# Side-chain recognition between a minibinder and GTP cyclohydrolase

The target was a GTP cyclohydrolase from Burkholderiaceae, possibly a single domain of the enzyme.

Target sequence: MLHIVISSYTPRSAELDARMPEHLAFLETYHRAGCFLLSGSKSTCDGGIVIAQTRTREELVEIMERDPLRRLGLLDYEIMGFAPNRRALALTEELFLSKGKMAQVLEHA

Starting binder sequence: GPSVLDYTEEDKKLEKKTYKELGKFLSKEEIDEVVDNVVDNVKKIGGPAPLAFRVVDLLEEKVPPELVDKLAAGILDLVVIKLKKLIQEKKKAQ

Predicted starting complex, target first:
């Protein structure tokens, strides 16, 4: 099961701008862990989109509640789960359905 | 070709760089304490997200909240590298 996360920032403020680096570091942490497969800015520039792979929706909620912007009340988000039943040929089963680097190492440890 | 499990020259470079960058905020002993805690408990932790949670939680005890995620990615890299070394040691013993 994959999940799409759609987030929205509160209106621009000095606090939001000052805390954005911490938000970006949060995204990098969960990319590095293999929980976030893809992330980027909305075309409207008022939030972001994440494609996530977690064991459950509840695990993803626990991740999102650790976002510094969320903790400060500067970001809201919604989660939609979906099954990746169809994909472009360039996106192999290993890319979407395989465990990330971290998961593979953990399995063999 | 090299597998994701191999301890490579690229990993050696990343390890050195990561200790240097983390060293701006933590002693080597503090870095090793966090990494060893995670590695020593890896079988109990149960997956990538819980492993990241443990790293974040341990860092919250050592650094201000605004630095936690800045350092967490580096700690995760060192955890993976140490696990690769242990996997390599197991293969050598076989």
């Amino acid at each position: 099961m994959l999940h799409i996360v759609i987030s929205s920032y509160t209106p621009r403020s000095a606090e939001l701008d000052a805390r954005m680096p911490e938000h970006l570091a949060f995204l990098e942490t969960y990319h590095r862990a293999g929980c976030f497969l893809l992330s980027g800015s909305k075309s409207t520039c008022d939030g972001g989109i994440v494609i996530a792979q977690t064991r459950t929706r509840e695990e993803l909620v626990e991740i999102m509640e650790r976002d510094p912007l969320r903790r400060l009340g500067l970001l809201d988000y919604e989660i939609m789960g979906f099954a990746p039943n169809r994909r472009a040929l360039a996106l192999t089963e290993e890319l979407f359905l395989s465990k990330g680097k971290m998961a593979q190492v953990l399995e063999h440890a | 070709g090299p597998s994701v499990l191999d301890y490579t020259e690229e990993d050696k470079k990343l390890e050195k760089k990561t200790y240097k960058e983390l060293g701006k905020f933590l002693s080597k002993e503090e870095i090793d304490e966090v990494v060893d805690n995670v590695v020593d408990n890896v079988k109990k932790i149960g997956g990538p997200a819980p492993l990241a949670f443990r790293v974040v939680d341990l860092l919250e005890e050592k650094v201000p909240p605004e630095l936690v995620d800045k350092l967490a990615a580096g700690i995760l890299d060192l955890v993976v590298i140490k696990l690769k070394k242990l996997i390599q040691e197991k293969k050598k013993a076989q």

All structures and binding changes below were computed rather than measured.

## 1. G46Q and A52F

With G46Q and A52F in the binder, the complex was predicted to be far less stable. Originally, loop residue G46 made a backbone hydrogen bond to target R55, and A52, in helix 3, lay against target Y30. The mutant could not be placed reliably on the target. Crowding by phenylalanine or the loss of glycine's flexibility might have been responsible.

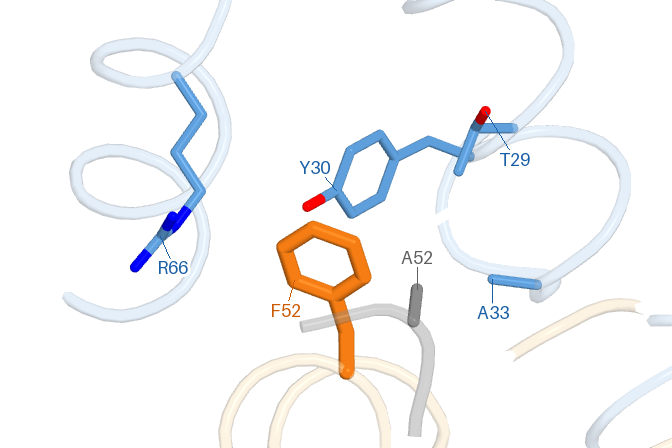
Binder A52F near target T29, Y30, A33 and R66, with the old side chain gray, the new one orange and target residues blue. Dashes in these pictures mark polar contacts in a single prediction; some don't hold up in repeat predictions, and the text doesn't count them.

## 2. L5Q and A73Q

L5Q and A73Q together diminished predicted binding relative to the starting design. In the binder's first loop, Q5 kept leucine's contact with target H108 but lost V105. In helix 4, Q73 supplemented alanine's contact with target R32 by reaching E28, T29 and the backbone of A25. Its new hydrogen bond to that backbone apparently did not offset the lost packing, which included binder P48 against target M102.

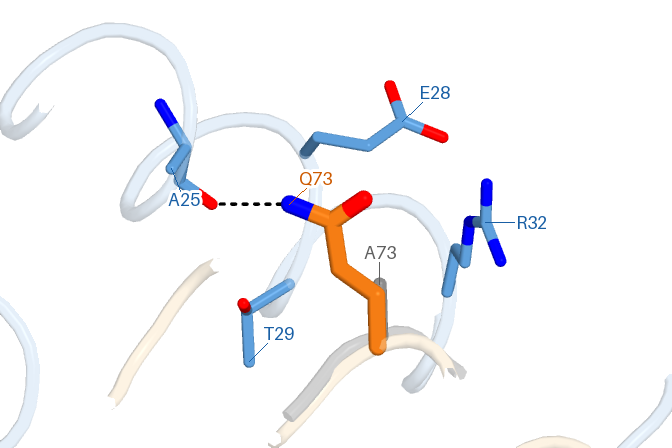
Binder A73Q with target A25, E28, T29 and R32.

## 3. V4S and E66K

After V4S and E66K, the modelled complex remained about as stable as before. Binder S4 traded valine's packing against target K101 and Q104 for a hydrogen bond to Q104. Position 66, in helix 4, stayed against target E22, but the lysine formed no salt bridge with it.

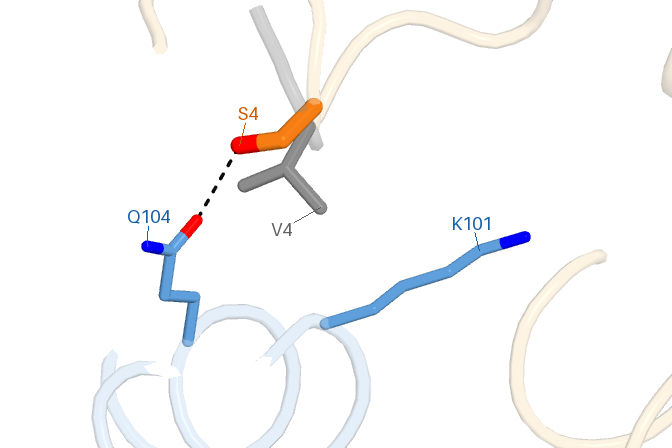
Binder V4S with target K101 and Q104.

## 4. E66Y

For the E66Y mutant, predicted affinity held roughly steady. The binder's tyrosine rested against target E22, as glutamate and lysine had. This contact seemed to demand no particular charge or shape.

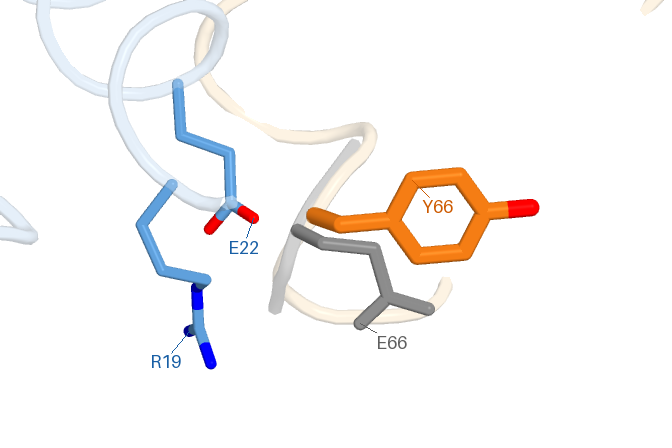
Binder E66Y with target R19 and E22.

## 5. D69R

Once the binder acquired D69R, the computed complex was much less stable. In helix 4, D69 had touched target A25 and F26 and made a backbone hydrogen bond to T29. Arginine preserved these contacts and reached target P68, but brought its positive charge close to target R71. Repulsion probably outweighed the extra packing.

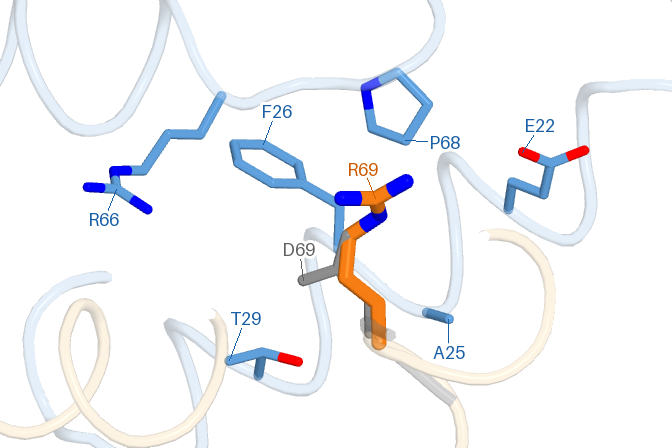
Binder D69R with target E22, A25, F26, T29, R66 and P68.

## 6. D57I

The mutation D57I reduced predicted binding. Binder D57, in helix 3, had formed a salt bridge with target R66, whereas isoleucine found no lasting partner. The likely cost was an ion pair removed with no hydrophobic contact to replace it.

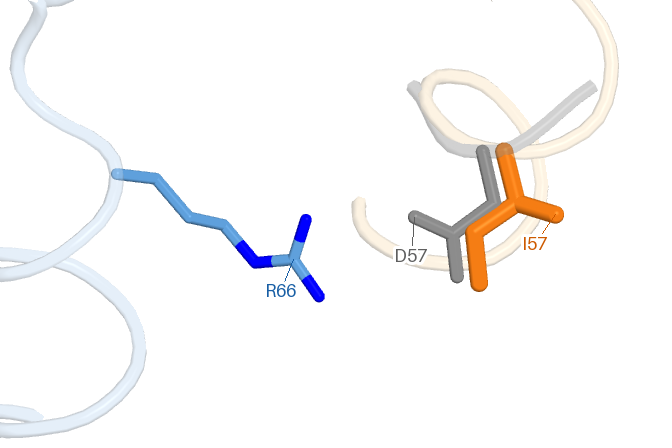
Binder D57I with target R66.

## 7. A52V and K70F

Owing to A52V and K70F, the modelled complex strengthened. Binder V52 kept the contact with target Y30 and added T29. In helix 4, K70 had only grazed target A25, while F70 lay across P21, E22 and A25. The added nonpolar contact plausibly outweighed the backbone hydrogen bonds lost at binder G46 and D69, although each mutation's share was unknown. Both were carried forward in the best design so far.

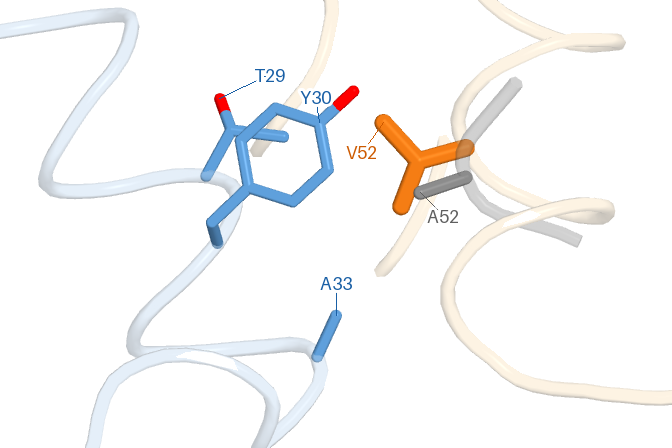
Binder A52V with target T29, Y30 and A33.

## 8. D69Y

For the D69Y mutant, predicted affinity improved over the best design so far. The binder's aspartate had been touching target A25, F26 and P68. Tyrosine retained these, added packing and a backbone hydrogen bond to T29, and hydrogen-bonded to the backbone of target R66. A neutral ring with a polar tip appeared to suit this largely nonpolar site better than aspartate or arginine. D69Y was kept, and subsequent mutants were built on and compared with this design.

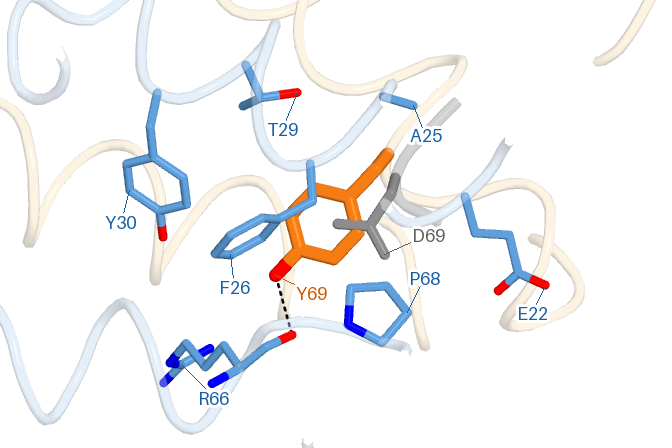
Binder D69Y with target E22, A25, F26, T29, Y30, R66 and P68.

## 9. F53D

With F53D, the complex was expected to be less stable. Binder F53, in helix 3, had covered target E62, I63 and R66. Aspartate gained a salt bridge to R66 and a hydrogen bond to target Y30, but left I63 and put its charge near E62. The new polar bonds seemingly could not make up for the repulsion and lost packing.

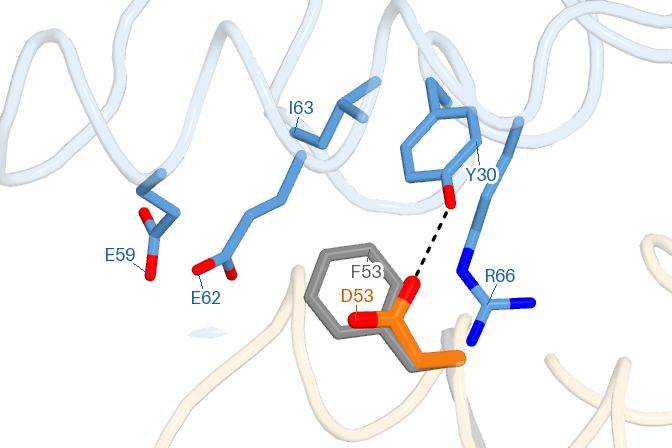
Binder F53D with target Y30, E59, E62, I63 and R66.

## 10. P48Y and I87Q

Combining P48Y and I87Q sharply diminished predicted binding. Binder P48, in helix 3, had nestled among target A33, A103 and L106; tyrosine lost A33. In helix 4, I87 had met target H108 and A109, whereas glutamine only brushed H108. Binder Y69 also lost its bond to the backbone of target R66. Poorer fit at either mutated site could have contributed.

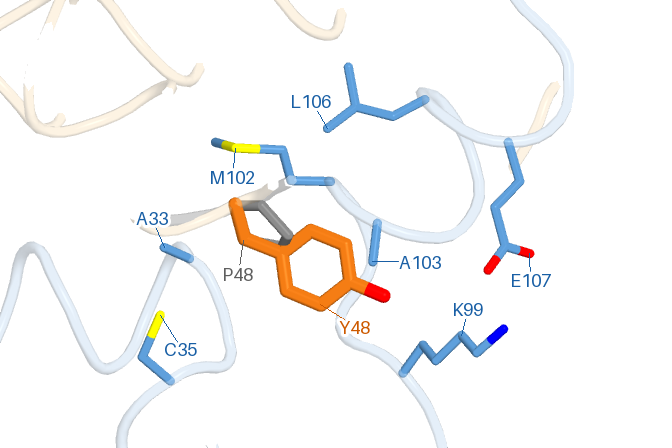
Binder P48Y with target A33, C35, K99, M102, A103, L106 and E107.

## 11. G47P and E66Q

Following G47P and E66Q, the modelled complex weakened. Binder G47 had skimmed target L106, while proline leaned on target R55. Binder Q66 still touched target E22. Given the earlier tolerance at position 66, a rigid proline in the loop was the likelier cause, though it was not tested alone.

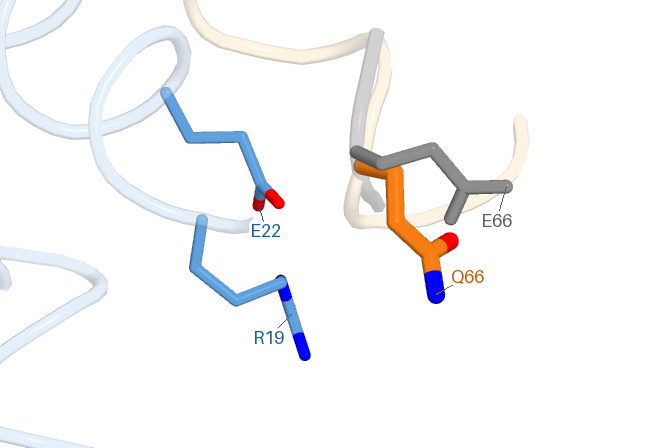
Binder E66Q with target R19 and E22.

## 12. A49W and D77Q

For the A49W and D77Q mutant, predicted affinity declined steeply. In helix 3, W49 touched the same target residues as alanine, E59 and I63, despite its bulk. In helix 4, Q77 gave up aspartate's salt bridge and scarcely reached target R32. Crowding, the missing ion pair, or both may have accounted for the decline.

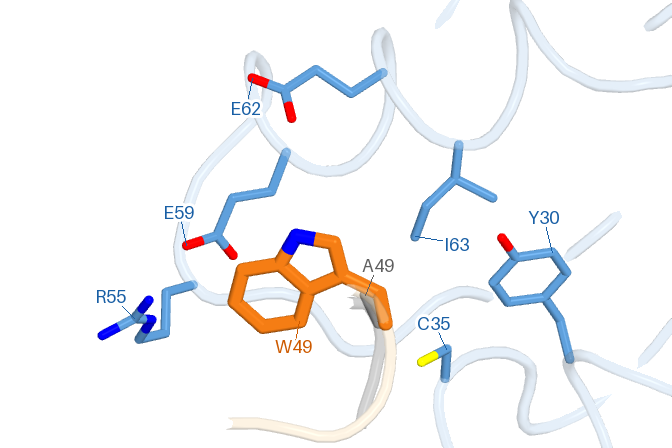
Binder A49W with target Y30, C35, R55, E59, E62 and I63.

## 13. A72F and K84S

With A72F and K84S in helix 4, the computed complex was less stable. Binder F72 pressed on target T29, which alanine had hardly reached, and position 84 remained marginal near target V105. Elsewhere, binder D11 gained a salt bridge to target K101, but binder P48 lost target A103 and L106, and binder I87 lost target A109. This suggested an unfavorable shift of the interface.

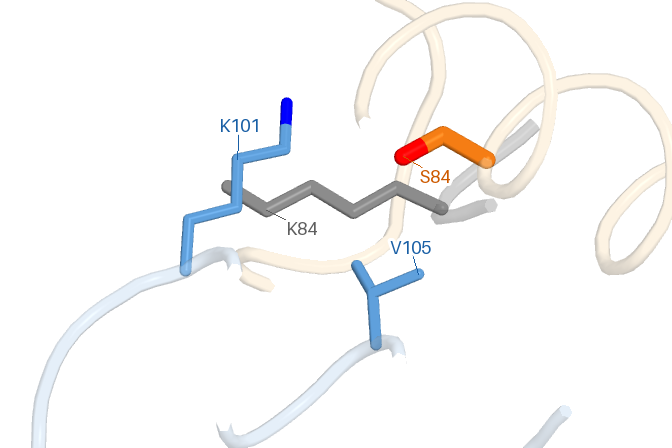
Binder K84S with target K101 and V105.

## 14. A49L and E66D

Together, A49L and E66D lowered predicted binding. Binder L49 added target Y30 and C35 to alanine's partners, while the shorter D66 drew back from target E22. Binder Y69 exchanged its hydrogen bond to the target R66 backbone for one to Y30. The larger residue at 49 may have disturbed the fit, but the mutations were not separated.

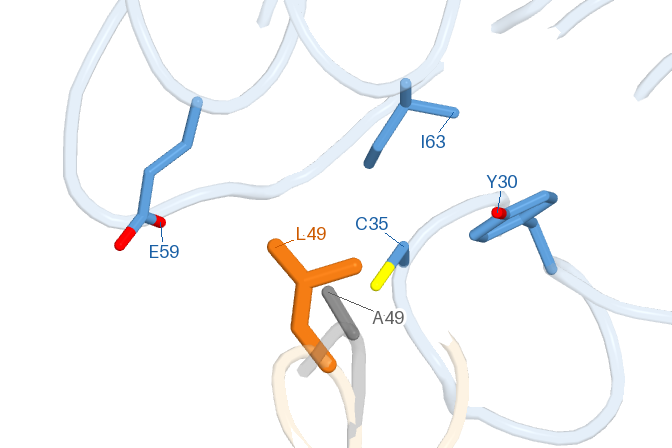
Binder A49L with target Y30, C35, E59 and I63.

## 15. V42T and A73V

After V42T and A73V, the modelled complex was about as stable as before. In helix 2, T42 settled against target L106, which valine had only grazed. Binder position 73 swapped target R32 for E28 and T29. These modest changes apparently mattered little or cancelled.

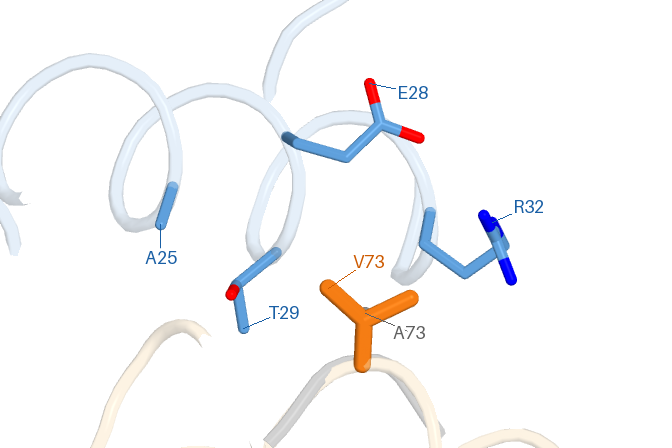
Binder A73V with target A25, E28, T29 and R32.

## 16. F70V and L83D

For the F70V and L83D mutant, predicted affinity declined. Binder V70 lost the ring's contacts with target P21 and E22 and barely reached A25. In helix 4, D83 still met target V105, but set a charge where leucine had offered a nonpolar surface. Either change could have cost hydrophobic contact.

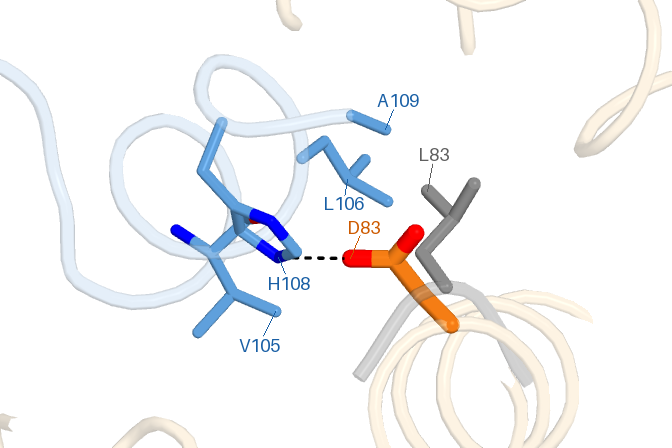
Binder L83D with target V105, L106, H108 and A109.

## 17. L5F and A73P

With L5F and A73P, the complex was expected to be about equally stable. Binder F5 kept target V105 and H108 and picked up Q104, which binder V4 relinquished. Binder P73 touched target T29 instead of R32. Contacts seemed to be redistributed with no net gain.

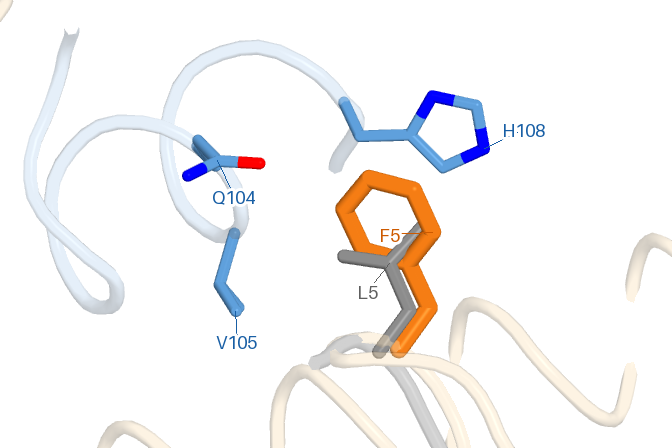
Binder L5F with target Q104, V105 and H108.

## 18. S3N

The mutation S3N left predicted binding essentially unaffected. Neither serine nor asparagine at this binder loop position kept in contact with the target, which probably explained the indifference.

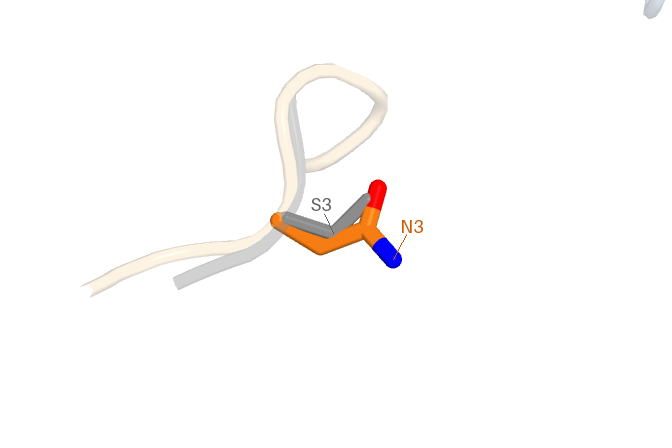
Binder S3N, with no target residue close enough to be drawn.

## 19. Y69F and L76F

Owing to Y69F and L76F, the modelled complex weakened. Binder F69 preserved tyrosine's packing but lost the hydrogen bonds to target T29 and the R66 backbone. In helix 4, F76 added target A33 to leucine's contact with M102. The result was consistent with a useful tyrosine hydroxyl, although crowding at position 76 could not be excluded.

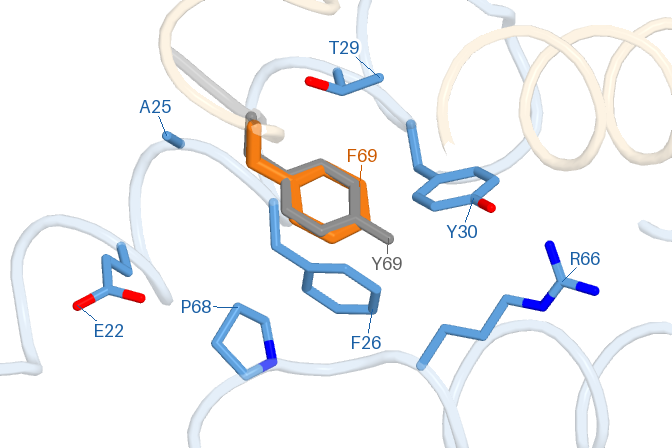
Binder Y69F with target E22, A25, F26, T29, Y30, R66 and P68.

## The final design and the target's preferences

The best design overall carried A52V, D69Y and K70F. It was predicted to bind far better than the starting design, with a confidently modelled interface.

Final binder sequence: GPSVLDYTEEDKKLEKKTYKELGKFLSKEEIDEVVDNVVDNVKKIGGPAPLVFRVVDLLEEKVPPELVYFLAAGILDLVVIKLKKLIQEKKKAQ

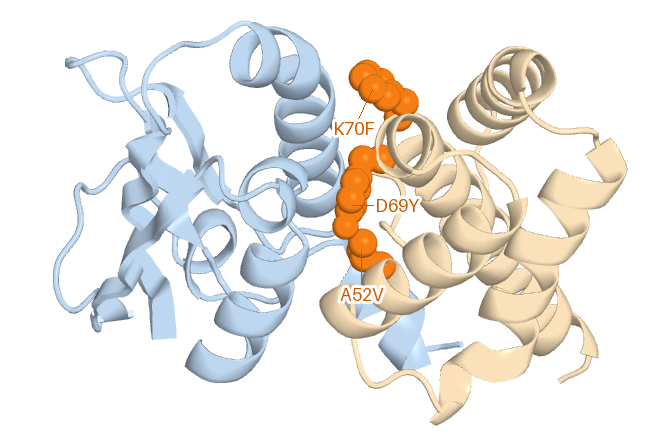
The final complex, with the target pale blue, the binder pale orange and side chains that differ from the start as orange spheres.

The predictions favored aromatic residues on the binder's helix 4. Tyrosine at 69 covered target A25, F26, T29 and P68 and bonded to the R66 backbone. Phenylalanine at 70 covered target P21, E22 and A25, though it was only assessed alongside other mutations. In helix 3, they favored phenylalanine at 53 over target I63 and, less certainly, compact P48, A49 and V52.

They also favored acidic residues facing the target's arginines, most clearly binder D57 opposite R66. Binder E60 and D77 paired with target R71 and R32, but neither was tested alone. Nonpolar binder L5, L76, V80, L83 and I87 lined the target helix from M102 to H108, while binder positions 3, 66 and 73 tolerated some variation.

The models argued against arginine at binder position 69, aspartate at 53 and loss of the salt bridge at 57. Paired mutations further cautioned against bulky residues at 48, 49, 52 and 72, polar ones at 5, 83 and 87, and replacing the loop glycines at 46 and 47.